# Nanobody variants against a bacterial MazG-like protein

The target was a bacterial NTP pyrophosphohydrolase MazG-like domain-containing protein.

Target sequence: MSLDELGQRAMSIHALYDRMNLHERGRVWTREEFMLGFVGDVGDLAKLVMAQEGARKARGGPDALDHELADCLWSVLVIAKLYGVDLEAAFHRTMTELEHVIASKIPCERD

Starting nanobody, numbered sequentially rather than by an antibody scheme: EVQLLESGGGLVQPGGSLRLSCAASGFTDIYYMLSWVRQAPGKGPEWVSGIIEFLGSTYYADSVKGRFTISRDNSKNTLYLQMNSLRAEDTAVYYCAKSRMRGGGFEMDYRGQGTLVTVSS

Predicted structure:
Amino acid sequence: MSLDELGQRAMSIHALYDRMNLHERGRVWTREEFMLGFVGDVGDLAKLVMAQEGARKARGGPDALDHELADCLWSVLVIAKLYGVDLEAAFHRTMTELEHVIASKIPCERD
Amino acid sequence: EVQLLESGGGLVQPGGSLRLSCAASGFTDIYYMLSWVRQAPGKGPEWVSGIIEFLGSTYYADSVKGRFTISRDNSKNTLYLQMNSLRAEDTAVYYCAKSRMRGGGFEMDYRGQGTLVTVSS
């Protein structure tokens, strides 16, 4: 499944959140508010990673990390769609740039 | 520890006004919504109004738009609800609540003990 297809699915869930917020809170989120929601997801992911490193896995079940990673990916996909970013192209271009920059800082191994 | 303490409730006639206060402290989150939730006798909780601390954005339920105003005094960590044009159906226990923001919505973390508002002739 392509990033574009994942993004389309992500936007359908975003539309459900808009309907819920409109019904429960009287309006939809702005992009700034949505970004703060993403920061919340990142905070939850950080807590789960720290819990893993503290020797126990199952604070919220065996799927908690998978779920939170998916939530973070969802947020990135939605932001890309909201701003018209071709995420797949941007990712490939950025990885190519990073490869060149980082490789140029690594000394060549001798023959 | 999070602490939420409501005050300012009382008996008021229809058409009258009240201002509720909530002393709010002990938060470690940076991004959250402070809100008012009310519960009328025999009914479930109803979210009334909210303000997102970091942005100052305000939200209102349709049932109170134009009559209620939420505000925050940042220097005193106090949340307010100005209630004007009160009606009998506004009679409820009003709770101050803190909700964290995540994903595309809000999750309530904490609620205070409430303050009673009675609108009656």

All structures and changes in binding described here were computed, not measured.

## Variant 1

The first variant combined Met33 to Tyr in the binder's CDR1 with Gly104 to Leu in CDR3. Met33 had grazed target Arg25, and the Gly104 backbone had hydrogen-bonded to target Asn21. Computed binding went down sharply, with no reliable pose. Leucine may have crowded the loop, but either substitution could have been responsible.

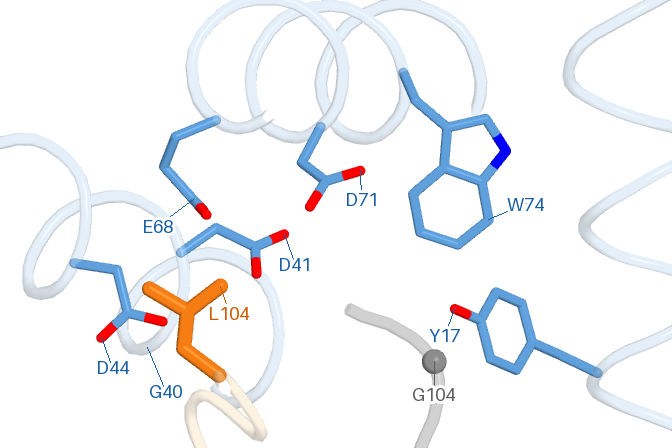
Gly104 to Leu laid onto the starting pose, with the old residue gray, the new one orange and target residues, including Tyr17, Asp41 and Asp71, blue. Each close-up shows one of several predicted models, with close polar atoms joined by dashes; the text follows the consensus of the predictions, so the two can differ.

## Variant 2

Met101 to Phe changed a CDR3 residue that lay against target Trp29, Glu33 and Leu36. The variant came out far behind in the prediction and could not be placed with confidence. Flexible methionine probably fitted this surface in a way that a rigid ring could not.

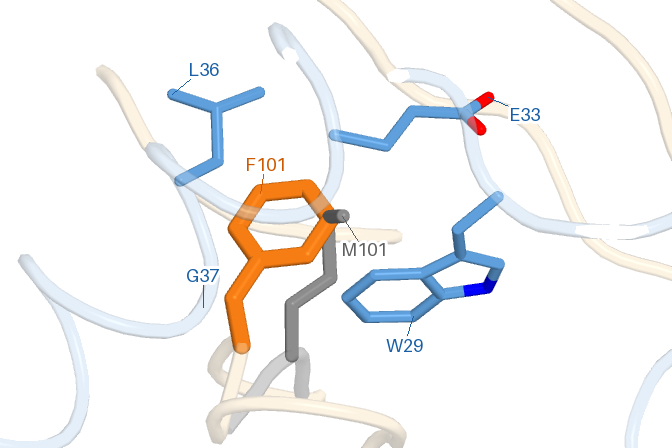
Met101 to Phe beside target Trp29, Glu33, Leu36 and Gly37.

## Variant 3

Ser99 to Glu was paired with Gly103 to Lys, both in CDR3. Ser99 had no consistent partner, while the Gly103 backbone hydrogen-bonded to target Gly37 and Asp41. Computed binding went up, and this variant became the baseline.

Glu99 formed a salt bridge with target Arg25. Lys103 kept the backbone bond to Asp41, rested against target Tyr17 and Trp74, and paired with target Asp71. The added charge pairs plausibly outweighed losses elsewhere, including the bridges from binder Arg100 to target Asp44 and from binder Arg102 to Asp41, though neither substitution could be credited alone.

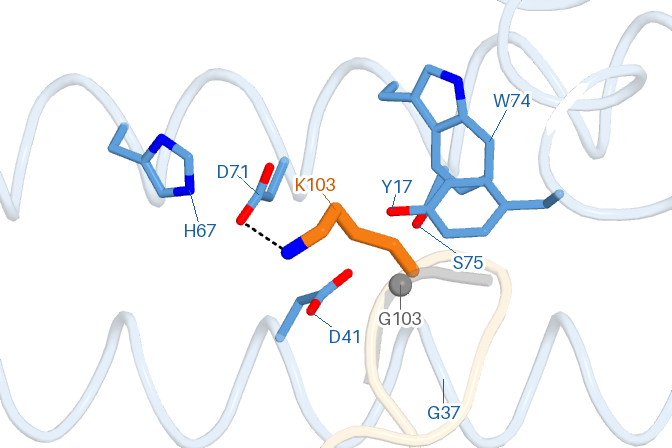
Gly103 to Lys among target Tyr17, Asp41, Asp71 and Trp74.

## Variant 4

Ile52 to Gln in CDR2 came with Phe106 to Leu in CDR3. Ile52 had touched target Glu33, and Phe106 had leaned on target Arg25 and Trp29. The pair fell behind the baseline in the prediction. Gln52 met target Leu36 instead, and Leu106 retained only Trp29, so lost packing at either site might have mattered.

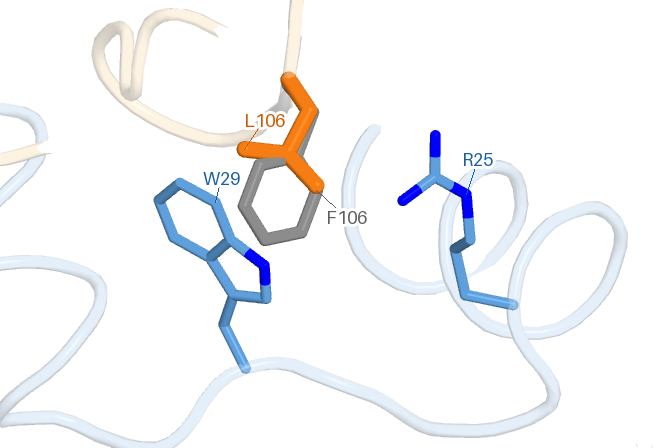
Phe106 to Leu next to target Arg25 and Trp29.

## Variant 5

Arg102 to His and Lys103 to His replaced neighboring positive charges in CDR3. Arg102 had contacted target Gly40 and Asp41 and bridged to Asp44, while Lys103 paired with target Asp71. Computed binding went down.

His102 hydrogen-bonded to Asp41 and His103 to Asp71, but the salt bridges were gone. Being shorter and mostly neutral, histidine was probably a poorer match for this acidic patch.

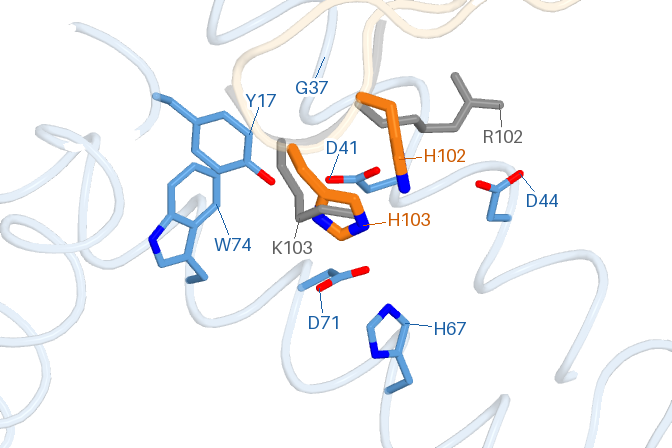
Arg102 to His and Lys103 to His near target Tyr17, Asp41, Asp44 and Asp71.

## Variant 6

Lys103 to Met was combined with Phe106 to Val. The lysine had reached target Tyr17, Asp41, Asp71 and Trp74, and the phenylalanine target Arg25 and Trp29. The prediction put this variant far behind and gave no trustworthy pose. Removing a charge and shrinking a packing residue could both have contributed.

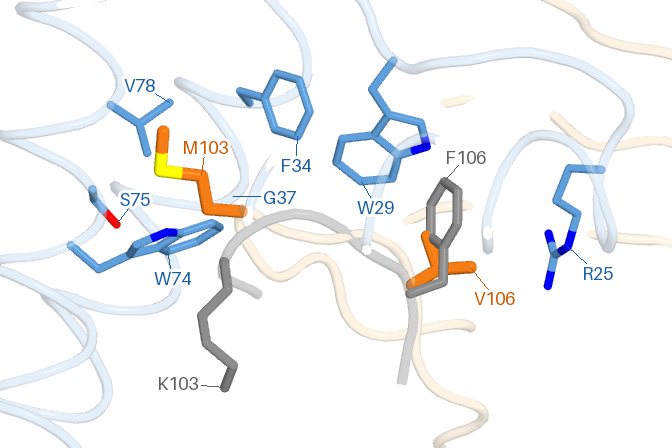
Lys103 to Met and Phe106 to Val with target Arg25, Trp29, Gly37 and Trp74.

## Variant 7

Lys103 to Gly removed the side chain paired with target Asp71, while Gly105 to Ala added a methyl group where CDR3 only brushed target Tyr17, Met20, Asn21 and Trp29. This variant came out ahead in the prediction, and both substitutions joined Glu99 in the baseline.

Ala105 settled against Tyr17, and Gly103 regained its backbone bond to target Gly37. Binder Arg100 again bridged to target Asp44, and binder Arg102 to target Asp41 and Glu68. Glycine may have let the arginines seat better while alanine filled a small gap, but their effects were not separated.

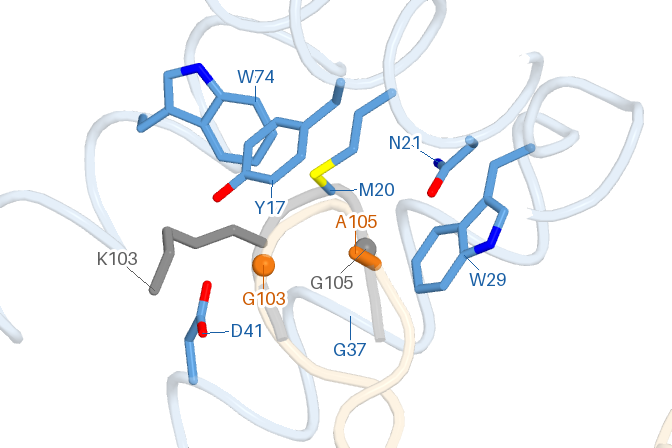
Lys103 to Gly and Gly105 to Ala near target Tyr17, Asn21, Gly37 and Asp41.

## Variant 8

Tyr59 to Asp in CDR2 accompanied Glu99 to Ala. Tyr59 had rested on target Arg27, and Glu99 had paired with target Arg25. Computed binding dropped.

Asp59 gained a salt bridge to Arg27 but sat close to the negative charge of target Glu33, and Ala99 made no lasting contact. Repulsion, the missing ring or the lost Arg25 pairing could have outweighed the new bridge.

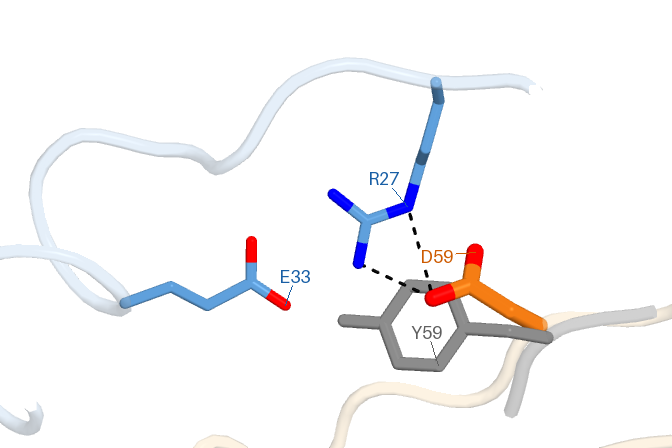
Tyr59 to Asp beside target Arg27 and Glu33.

## Variant 9

Tyr59 to Trp enlarged the binder ring lying on target Arg27. Computed binding stayed about level, so the baseline kept tyrosine.

Trp59 spread across target Arg25, Arg27, Val28, Trp29 and Glu33, and hydrogen-bonded to Glu33. Meanwhile, binder Arg102 lost its packing against target Gly40, and binder Gly103 its bond to target Gly37. Gains around CDR2 may have been offset in CDR3.

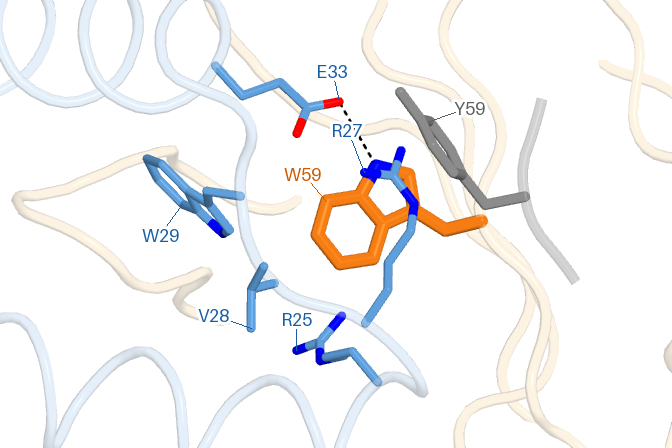
Tyr59 to Trp with target Arg25, Arg27, Val28, Trp29 and Glu33.

## Variant 10

Phe54 to Met altered a CDR2 contact with target Leu36, and Arg100 to Thr replaced a CDR3 partner of target Asp44. The variant came out behind in the prediction.

Met54 still touched Leu36, but Thr100 found no stable partner, and binder Arg102 lost its bridges to target Asp41, Glu68 and Asp71. Weaker charge pairing seemed the likelier cause, although neither substitution was tested alone.

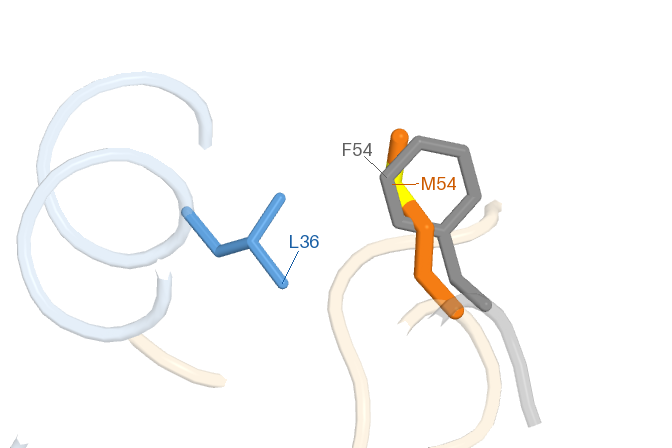
Phe54 to Met next to target Leu36.

## Variant 11

Glu99 to Asp shortened the binder side chain paired with target Arg25 while preserving its charge. Computed binding went down steeply.

Asp99 still bridged to Arg25, yet binder Arg102 lost its bridges to target Asp41, Glu68 and Asp71. Reaching Arg25 with a shorter side chain may have pulled CDR3 out of position at the acidic patch.

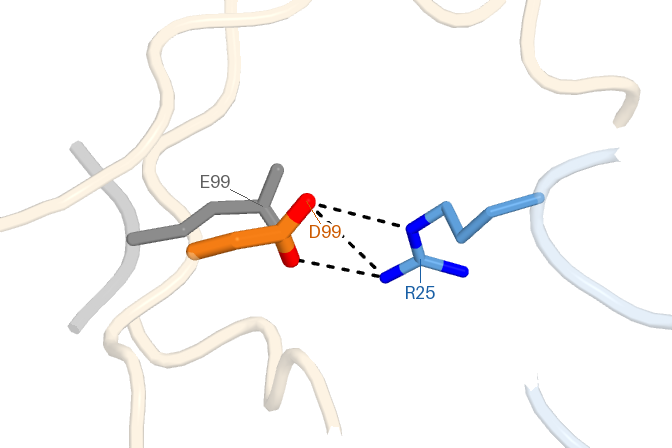
Glu99 to Asp beside target Arg25.

## Variant 12

Glu99 to Tyr and Phe106 to Thr changed the binder's salt bridge to target Arg25 and its packing against Arg25 and Trp29. Together they came out behind in the prediction. Tyr99 only skimmed Arg25, while Thr106 hydrogen-bonded to it and stayed against Trp29. That neutral bond probably could not make up for the charge pair and the ring.

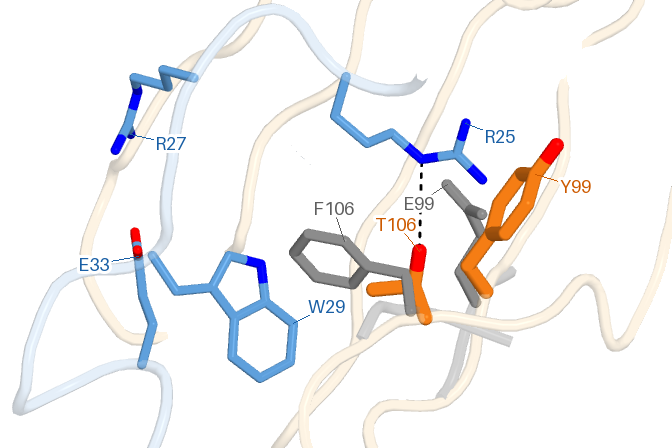
Glu99 to Tyr and Phe106 to Thr near target Arg25, Arg27, Trp29 and Glu33.

## Variant 13

Glu99 to Trp put a large neutral ring in place of the acid paired with target Arg25. Computed binding fell a long way, and no dependable pose emerged. Tryptophan could not supply the salt bridge, and its bulk may also have disturbed the loop.

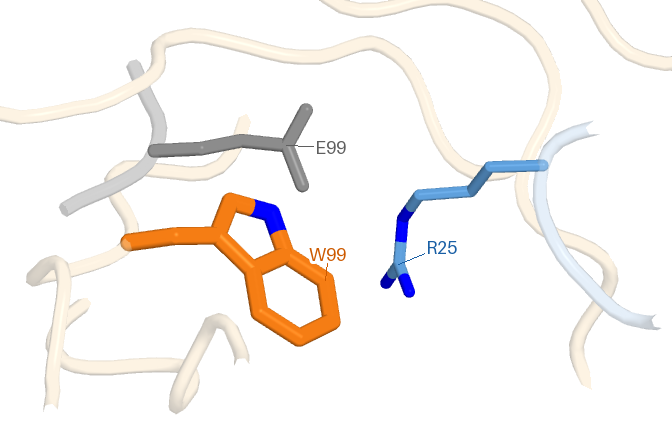
Glu99 to Trp with target Arg25.

## Variant 14

Arg102 to Glu came with Ala105 to Asn. Arg102 had bridged to target Asp41, Asp44, Glu68 and Asp71, and Ala105 had touched target Tyr17. The variant landed far behind in the prediction, with its placement uncertain. A negative charge facing those acids was the likely problem, though the larger, polar Asn105 may have added to it.

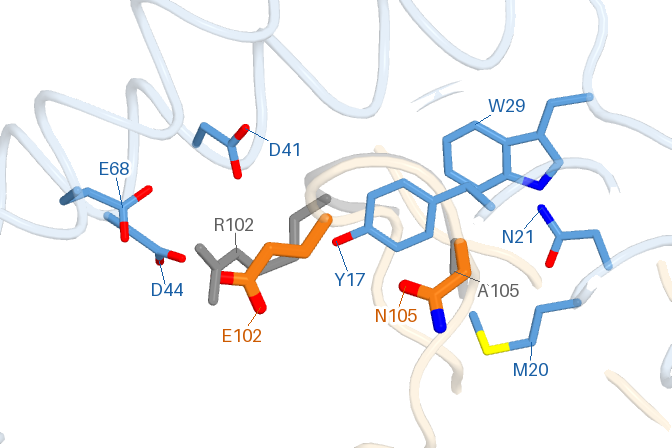
Arg102 to Glu and Ala105 to Asn among target Tyr17, Asp41, Asp44 and Glu68.

## Variant 15

Phe106 to Leu, this time alone, replaced the binder ring against target Arg25 and Trp29. Computed binding was essentially unchanged, and the baseline kept phenylalanine.

Leu106 held on to Trp29 only, so the packing against Arg25 appeared dispensable. This pointed toward Ile52 to Gln as the cost in variant 4, although the baselines differed.

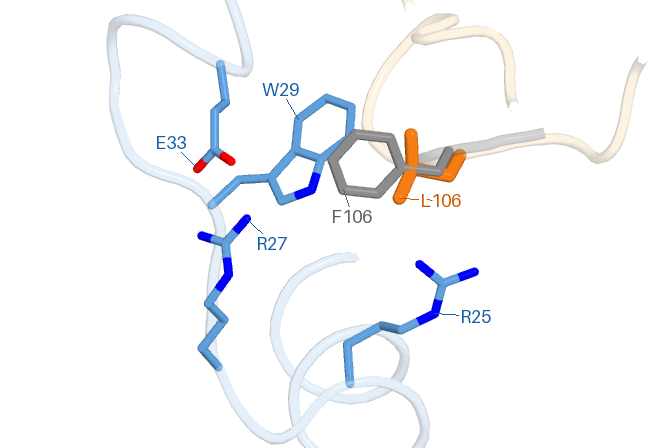
Phe106 to Leu near target Arg25, Arg27, Trp29 and Glu33.

## Variant 16

Tyr31 to Asn placed a smaller, polar residue where CDR1 met target Leu36 and Val39. Computed binding went up by a large margin, and Asn31 entered the baseline.

Asn31 kept those contacts, and new packing appeared nearby: binder Ile30 against target Leu36, binder Ile52 against target Glu33, and binder Leu55 against target Glu32. The bulky tyrosine may have kept CDR1 and CDR2 from settling onto this helix.

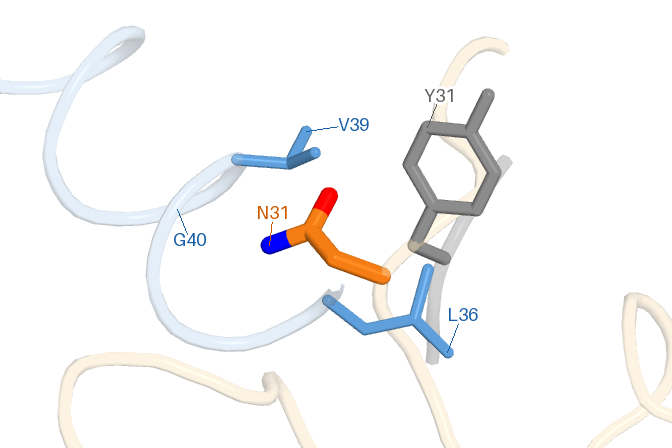
Tyr31 to Asn beside target Leu36, Val39 and Gly40.

## Variant 17

Asn31 to Val was combined with Met101 to Ala. Asn31 had touched target Leu36 and Val39, and Met101 target Trp29, Glu33 and Leu36. The prediction placed the pair far behind.

Val31 preserved its contacts, but Ala101 made only glancing ones, and binder Ile30, Ile52 and Leu55 lost their recently gained packing. A new bridge from binder Asp29 to target Lys47 did not compensate. The gap left by methionine was a plausible cause, though valine could have shared the blame.

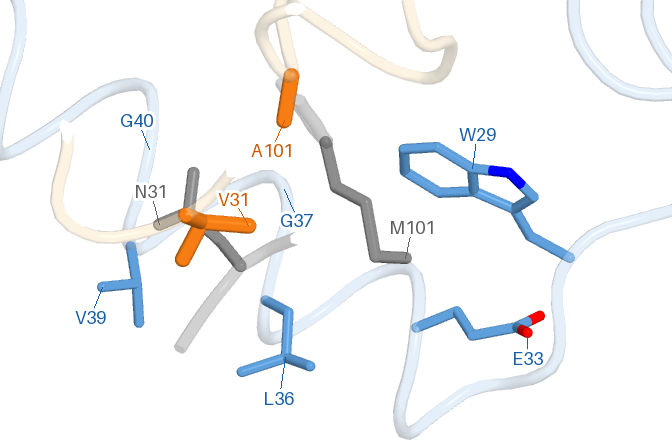
Asn31 to Val and Met101 to Ala with target Trp29, Glu33, Leu36 and Val39.

## Variant 18

Tyr59 to Val exchanged the binder ring on target Arg27 for a short, branched side chain. Computed binding went down heavily.

Val59 still touched Arg27. In CDR1, Asn31 gained a hydrogen bond to the backbone of target Leu36 but left target Val39, and Ile30 came off Leu36. A ring at position 59 may have helped orient the binder, although these shifts did not fully explain so large a drop.

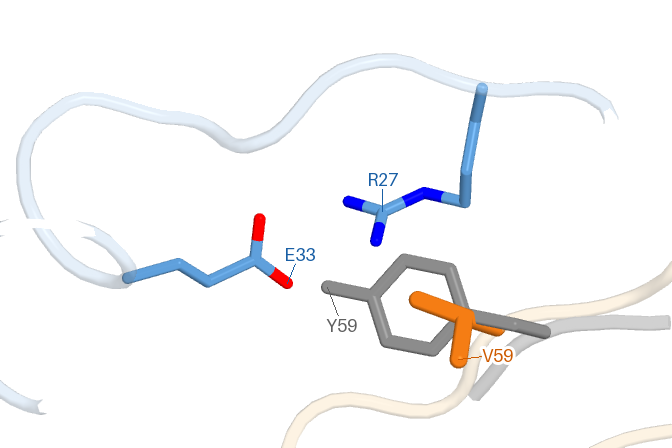
Tyr59 to Val next to target Arg27 and Glu33.

## Variant 19

Gly103 to Tyr added a ring where the binder backbone hydrogen-bonded to target Gly37 and Asp41. This variant came out far behind in the prediction.

Tyr103 made hydrogen bonds to target Tyr17, Glu68 and Asp71, but the original backbone bonds disappeared. Binder Arg102 also lost its packing against target Gly40 and its bridge to Asp41. The ring probably gained its contacts at the expense of the loop's close fit.

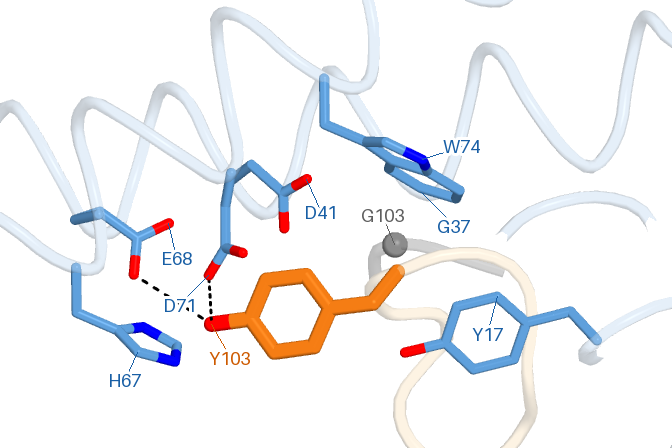
Gly103 to Tyr among target Tyr17, Gly37, Asp41, Glu68 and Asp71.

## The best design and what the target wants

Variant 16 was the best overall, far ahead of the start in the prediction. It carried Tyr31 to Asn, Ser99 to Glu and Gly105 to Ala, and its interface was modelled with confidence.

Final sequence: EVQLLESGGGLVQPGGSLRLSCAASGFTDINYMLSWVRQAPGKGPEWVSGIIEFLGSTYYADSVKGRFTISRDNSKNTLYLQMNSLRAEDTAVYYCAKERMRGGAFEMDYRGQGTLVTVSS

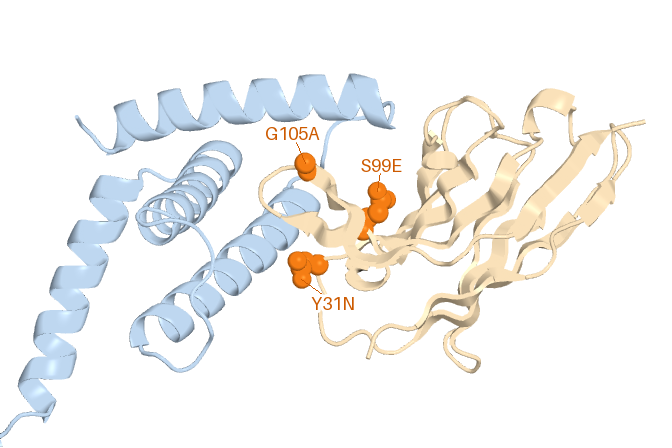
The whole final complex, with the target pale blue, the binder pale orange and the side chains that differ from the start as orange spheres.

The predictions favored a CDR3 that matched the target's charges. Binder Arg100 and Arg102 faced the acidic patch of target Asp41, Asp44, Glu68 and Asp71, while binder Glu99 reached target Arg25, where length mattered as well as charge. Flexible Met101 covered target Trp29, Glu33 and Leu36. The binder's small Gly103, Gly104 and Ala105 supplied backbone hydrogen bonds and close packing, although lysine at 103 was tolerated in one improved pair.

Around that core, the predictions favored asparagine over tyrosine at binder position 31 and an aromatic ring at 59, and accepted either phenylalanine or leucine at 106. Hydrophobic binder residues at 30, 52, 54 and 55 lined the target helix around Leu36.

The clearest things to avoid, each lowering computed binding by itself, were valine at binder position 59, aspartate or tryptophan at 99, phenylalanine at 101 and tyrosine at 103. Paired substitutions also argued, less directly, against replacing Arg100 or Arg102. Extra contacts at one position brought no predicted gain when CDR3 gave up its fit elsewhere, unless new charge pairs came with them.